User: How can a nanobody grip a surface where greasy side chains lie beside acidic ones, which are costly to pull out of water? My target is the iron-sulfur cluster assembly protein CyaY.

Target sequence: MNDSEFHLLADGLMQALEEALDACQSDADIDCETNGGVMTLSFENGSKIVINRQEPLHQIWLATRAGGYHFDYRNGQWRCSRSGVPLPQVLNEACSAQAGIPVTLDL

Starting nanobody: EVQLVESGGGLVQPGGSLRLSCAASGFTILPPGFIGWVRRAPGKGEELVARIHPVFGTTSYADSVKGRFTISADISKNTAYLQMNSLRVEDTAVYYCARFRLSPEGGGLVPDYWGQGTLVTVSS

Computed backbone of the complex, before any changes:
């Protein structure tokens, strides 16, 4: 994957996350802000999830209360470089944990 | 201008296979939302057959086609594909490609762009 392909995939990911958060049916109050290519989700308990791109590595990085995750784009999916778990699963689990109630983003 | 163009329909015998294509134009290379296939058979309403999220690769299928149909997307070509195997007479329908966005007000997926449809006929 070259830098231009990564840029397009990462832009698409950020747009998809914003749309899914806007359409989310959960009672959770999640505030989403994007600045300089970094997305920050803020939860009522004061915790955050940070999603950013690591352009030189062609990775998406996710920082949650439970830990940090690095995702590679493989076979049409963003998968954790260590565990292979898809990004939607990791993100939905982290959102639910930090909201204290179930959160399912349609990804 | 946003356009979806289907191809690959035709006449096939039961047990045969077809591959439908849906080429998108006027979107960015990574369109927001879902791409999917809706079919309309004579005397029946519309059925969402399959959908894929092009960014995440997640898929969903109607129970009537699980295990026989496979949806995929090639983001670099702005094209989605429906591989239809083990076709049955009841699969006969006009198949429409559609783009769906998530409703901001809830209530699930809302189609906002439709193709012209491609006819699939499964007959002995």
């Amino acid at each position: 994957m070259n830098d231009s392909e990564f840029h397009l995939l990462a832009d698409g990911l950020m747009q998809a996350l914003e749309e899914a958060l806007d359409a989310c049916q959960s009672d959770a109050d999640i505030d989403c802000e994007t600045n300089g290519g970094v997305m920050t989700l803020s939860f009522e308990n004061g915790s955050k999830i940070v999603i950013n791109r690591q352009e030189p590595l062609h990775q998406i990085w996710l920082a949650t209360r439970a830990g940090g995750y690095h995702f590679d784009y493989r076979n049409g999916q963003w998968r954790c470089s260590r565990s292979g778990v898809p990004l939607p699963q990791v993100l939905n689990e982290a959102c639910s944990a930090q909201a204290g109630i179930p959160v399912t983003l349609d990804l | 201008e946003v356009q979806l163009v289907e191809s690959g329909g035709g006449l096939v015998q039961p047990g045969g296979s077809l591959r439908l294509s849906c080429a998108a134009s006027g979107f960015t290379i990574l369109p927001p939302g879902f791409i999917g296939w809706v079919r309309r058979a004579p005397g029946k309403g519309e059925e969402l057959v399959a959908r894929i999220h092009p960014v995440f690769g997640t898929t969903s299928y109607a129970d009537s086609v699980k295990g026989r149909f496979t949806i995929s997307a090639d983001i670099s070509k702005n094209t989605a594909y429906l591989q239809m195997n083990s076709l049955r007479v009841e699969d006969t329908a006009v198949y429409y490609c559609a783009r769906f966005r998530l409703s901001p007000e809830g209530g699930g997926l809302v189609p906002d762009y439709w193709g012209q449809g491609t006819l699939v006929t499964v007959s002995s």

Reply: It has to cover the nonpolar parts while leaving each charge either solvated or paired. This site combines helices rich in leucine and alanine, several carboxylates and the target's C-terminal tail. Every structure and effect on binding discussed here is computed by a predictive model, not measured.

User: What does Leu102Phe, in the binder's CDR3, do?

Reply: It is expected to reduce affinity. Leu102 rests against the target's Ala20, Ala23 and Asp106, and its backbone hydrogen-bonds to Glu19. With phenylalanine, no reliable binding mode emerges, perhaps because the rigid ring fits poorly against the helix. Leucine stays.

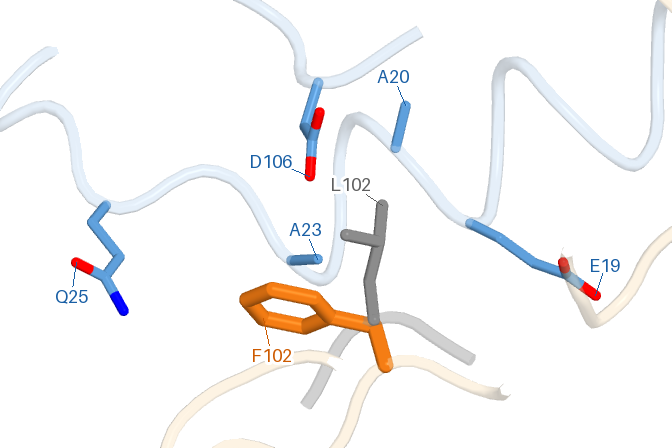
Leu102Phe, with the old side chain gray, the new one orange, and target residues including Glu19, Ala20, Ala23 and Asp106 blue. In every panel, a dashed line is a polar contact in that particular model; a bond that most other predictions lack is treated as absent in the text.

User: And Arg101Thr, next door?

Reply: That mutation is predicted to be harmful. Arg101 only grazes the target's Glu19, yet with threonine the nanobody's placement becomes uncertain. A long, positive side chain near that acid may matter even without close contact, and arginine is retained.

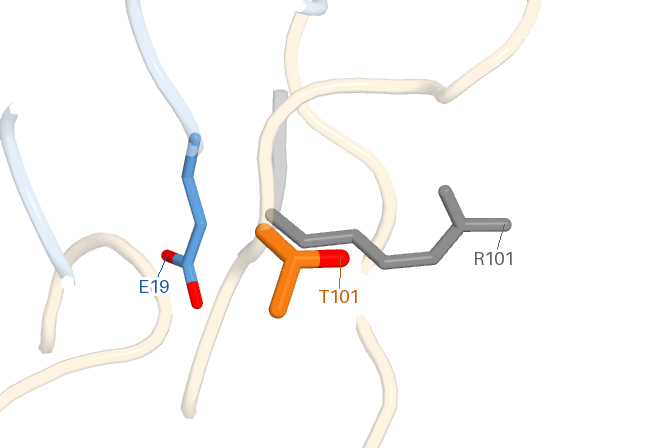
Arg101Thr beside the target's Glu19.

User: How does Leu102Arg fare?

Reply: Predicted affinity is about unchanged. Arginine forms a salt bridge with the target's Asp106 and hydrogen-bonds to its backbone, but gives up leucine's contacts with Glu19, Ala20 and Ala23. Elsewhere, binder Pro31 meets target Ala16, while binder Phe34 leaves target Leu107. Gains and losses seem to cancel, so the starting sequence remains the working design.

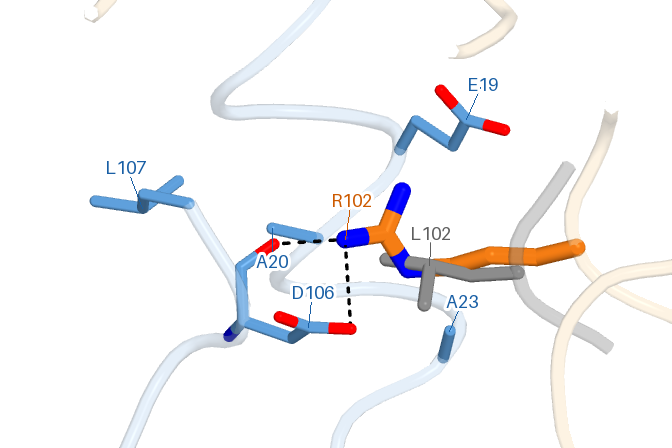
Leu102Arg among the target's Glu19, Ala20, Ala23, Asp106 and Leu107.

User: What about Pro31Gly in CDR1?

Reply: This is expected to enhance affinity greatly. Pro31 has no consistent partner, and glycine merely brushes the target's Gly12 and Ala16. The larger changes lie elsewhere: binder Phe34 now leans on target Asp106, binder Arg51 forms a salt bridge with that same acid, and binder Arg101 settles against target Glu19. Removing the proline ring plausibly frees the loop and lets its neighbours seat better. Gly31 joins the working design.

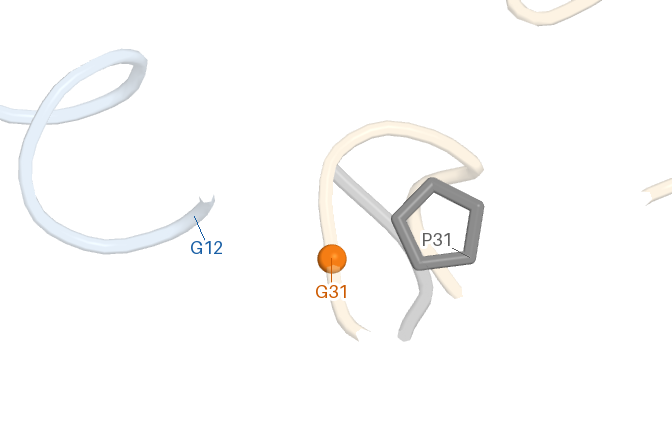
Pro31Gly near the target's Gly12.

User: How does Pro32Glu, just after it, compare?

Reply: It is predicted to be very harmful. Pro32 lies against the target's Gln15 and Glu19, whereas the glutamate design has no dependable docking arrangement. Repulsion from Glu19 is a likely cause, possibly along with an altered loop shape. Proline is kept.

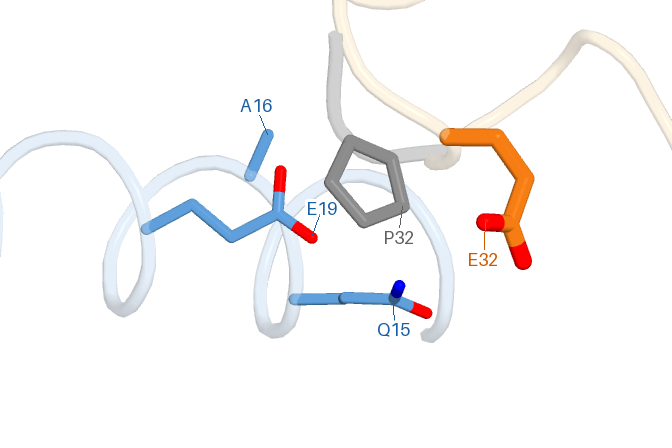
Pro32Glu with the target's Gln15, Ala16 and Glu19.

User: Back in CDR3, what happens with Arg101Ser?

Reply: A large reduction in affinity is expected, so it is dropped. In the working design, Arg101 both presses against the target's Glu19 and forms a salt bridge with it. Serine has neither the reach nor the charge to do so, and the modelled complex becomes unreliable.

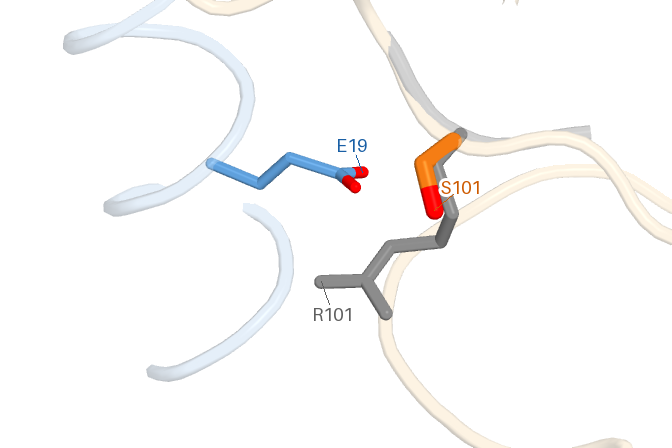
Arg101Ser and the target's Glu19.

User: And Arg101Lys?

Reply: This too is predicted to be very harmful. Lysine keeps the charge but makes only glancing contact with target Glu19, and the backbone hydrogen bond from binder Glu105 to target Gln25 disappears. Charge alone appears insufficient; arginine's longer reach and flat guanidinium group probably matter. Arg101 stays.

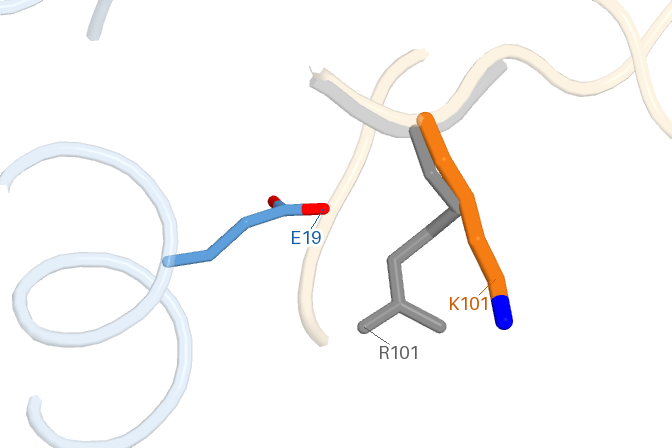
Arg101Lys next to the target's Glu19.

User: What does Ser103Val do in the same loop?

Reply: It is predicted to be harmless, with no clear benefit. Either side chain just skims the target's Ala23. Binder Glu105 and Gly106 gain backbone-to-backbone hydrogen bonds with target Asp22 and Ala23, respectively, while Glu105 loses its bond to target Gln25. This looks like an even exchange, and serine remains.

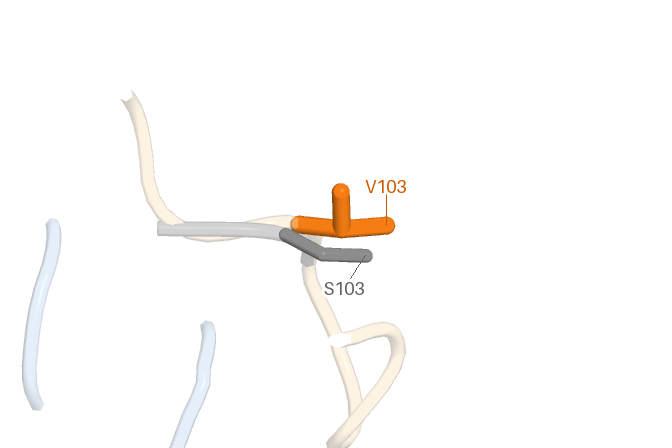
Ser103Val, with no target residue close enough to be drawn.

User: Turning to CDR2, what about Phe56Arg?

Reply: Affinity is expected to fall sharply. Phe56 nestles among the target's Leu13, Ala16, Leu17, Pro88 and Leu107, all nonpolar. The arginine design cannot be placed with confidence, probably because this patch offers little to compensate for burying a charge. Phenylalanine is retained.

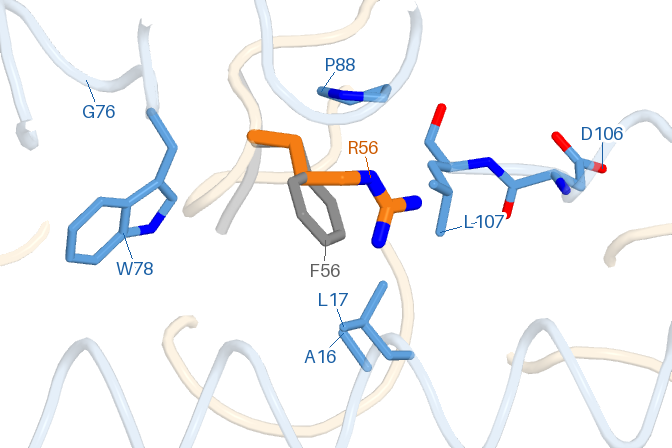
Phe56Arg laid onto the earlier design's pose, with target residues including Ala16, Leu17, Pro88 and Leu107.

User: What is the outcome for Arg101Glu in CDR3?

Reply: The prediction is that it is very harmful, and it is set aside. It replaces the salt-bridge partner of target Glu19 with another acid, and no convincing complex results. Repulsion may contribute, but threonine, serine and lysine also fall short, suggesting that losing arginine is itself costly.

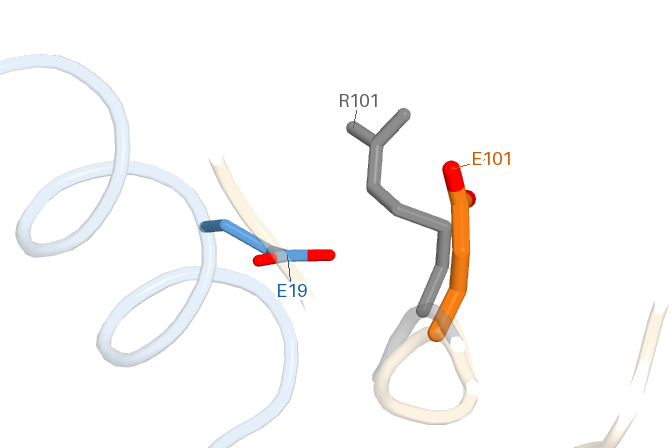
Arg101Glu alongside the target's Glu19.

User: And Pro104Lys, further along CDR3?

Reply: It is expected to enhance affinity. Proline sits at the edge of contact with the target's Asp22 and Ala23. Lysine lies against Asp22, and its backbone hydrogen-bonds to target Gln25, replacing the bond from binder Glu105. A less constrained backbone and a positive charge near an acid could both help, although no salt bridge is modelled. Lys104 is carried forward with Gly31.

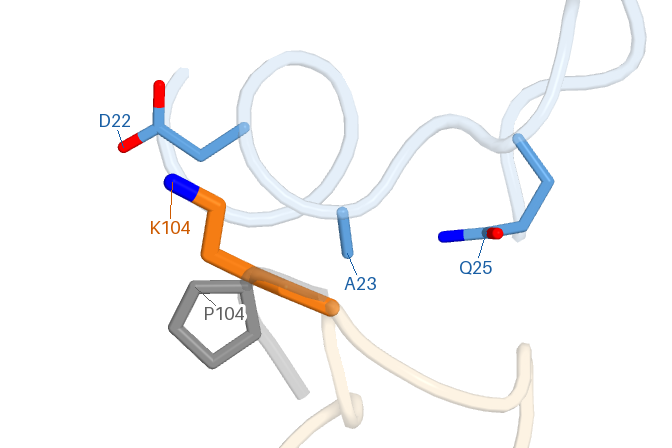
Pro104Lys with the target's Asp22, Ala23 and Gln25.

User: How does Thr58Ile in CDR2 do?

Reply: It is predicted to reduce affinity severely. Thr58 touches the target's terminal Leu107 and hydrogen-bonds to its backbone. Isoleucine is similarly branched but bulkier and lacks the hydroxyl, which may explain why this design has no well-defined bound position. Threonine stays.

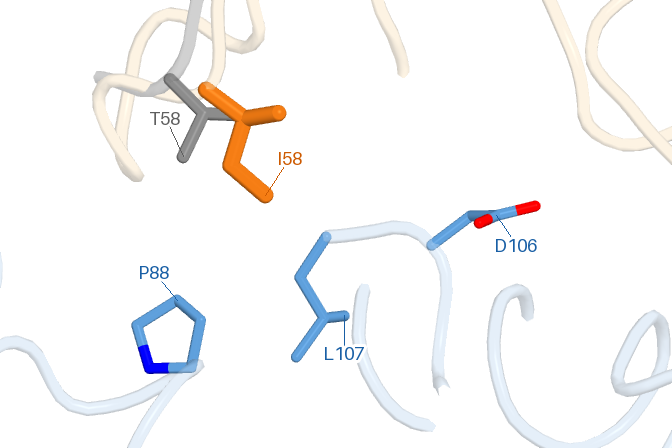
Thr58Ile overlaid on the earlier design's pose, near the target's Pro88, Asp106 and Leu107.

User: What about Leu30Met in CDR1?

Reply: Little change in affinity is expected. Leucine contacts the target's Leu8 and Leu9, while methionine keeps only Leu9. Another flexible, nonpolar side chain apparently serves about as well here, and the working design keeps leucine.

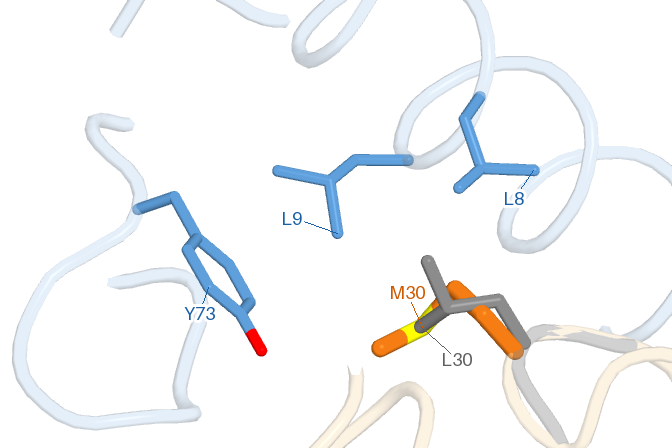
Leu30Met beside the target's Leu8, Leu9 and Tyr73.

User: And Val55Lys in CDR2?

Reply: That is predicted to be highly harmful. Val55 fits against Gly12, Leu13 and Ala16 on the target's helix, where small residues allow a close approach. Lysine leaves the binding geometry unresolved, presumably being too long and too charged for that space. Valine is kept.

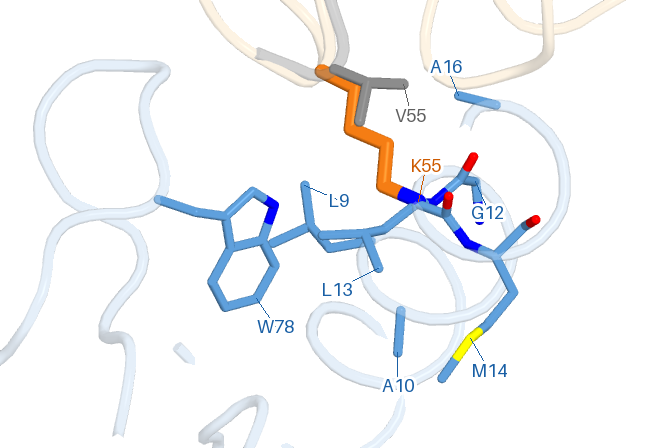
Val55Lys placed on the earlier design's pose, with target residues including Gly12, Leu13 and Ala16.

User: What does Leu102Arg do in the present working design?

Reply: Here it is expected to reduce affinity. Leucine contacts the target's Glu19, Ala20, Ala23 and Asp106. Arginine keeps Ala23 and Asp106, adding a salt bridge to the latter, but loses the others, and binder Phe34 again parts from target Leu107. The same mutation is neutral in the starting sequence; perhaps it offers less once binder Arg51 already pairs with Asp106. Leucine remains.

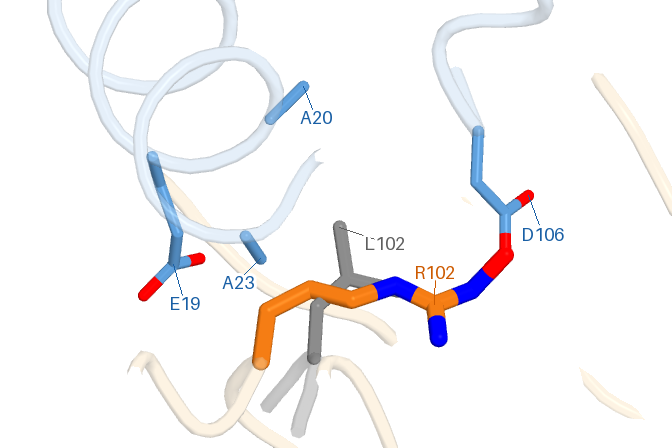
Leu102Arg with the target's Glu19, Ala20, Ala23 and Asp106.

User: What about Gly106Thr in the binder's CDR3?

Reply: It is predicted to be very helpful. Glycine makes no lasting contact, and threonine only lightly meets the target's Gln25, while binder Leu102 regains its backbone hydrogen bond to target Glu19. These modest changes do not fully explain so large an effect, though threonine may steady the loop in a favorable shape. Thr106 is adopted.

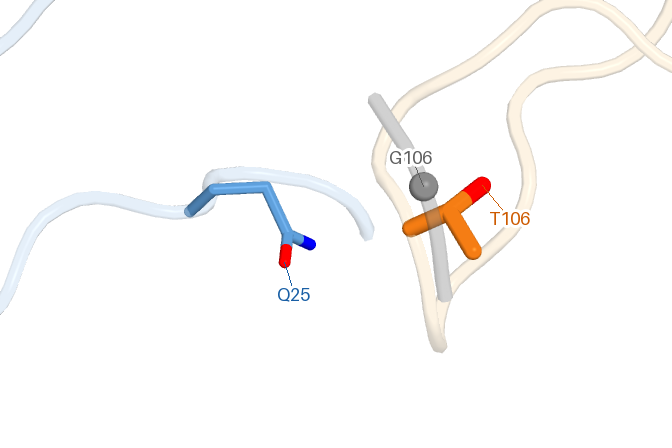
Gly106Thr near the target's Gln25.

User: Which design ranks highest overall?

Reply: Pro31Gly/Pro104Lys/Gly106Thr, whose predicted affinity is far better than the starting nanobody's.

Its sequence: EVQLVESGGGLVQPGGSLRLSCAASGFTILGPGFIGWVRRAPGKGEELVARIHPVFGTTSYADSVKGRFTISADISKNTAYLQMNSLRVEDTAVYYCARFRLSKETGGLVPDYWGQGTLVTVSS

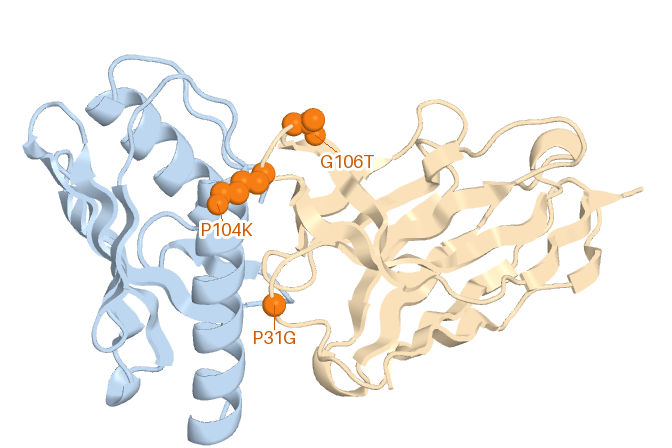
The whole complex, with the target pale blue, the binder pale orange and Pro31Gly/Pro104Lys/Gly106Thr as orange spheres.

User: So what does this target want from a binder?

Reply: The predictions favor a nonpolar core supplied by CDR2: compact Val55 against the target's helix, and aromatic Phe56 in the patch around target Leu13, Leu17 and Pro88. Beside them, binder Thr58 offers a hydrogen bond to the backbone of target Leu107, a residue also covered by binder Phe34 and His53. Binder position 30 accepts leucine or methionine.

Around that core, they favor pairing the acids, binder Arg101 with target Glu19 and binder Arg51 with target Asp106, while the binder's Pro32 and Leu102 lie along the helix. Loop shape seems to matter too, with glycine preferred at binder position 31, lysine at 104 and threonine at 106.

They argue against positive charges at binder positions 55 and 56, an acid at 32, isoleucine at 58, phenylalanine or arginine at 102, and replacing Arg101, even with lysine.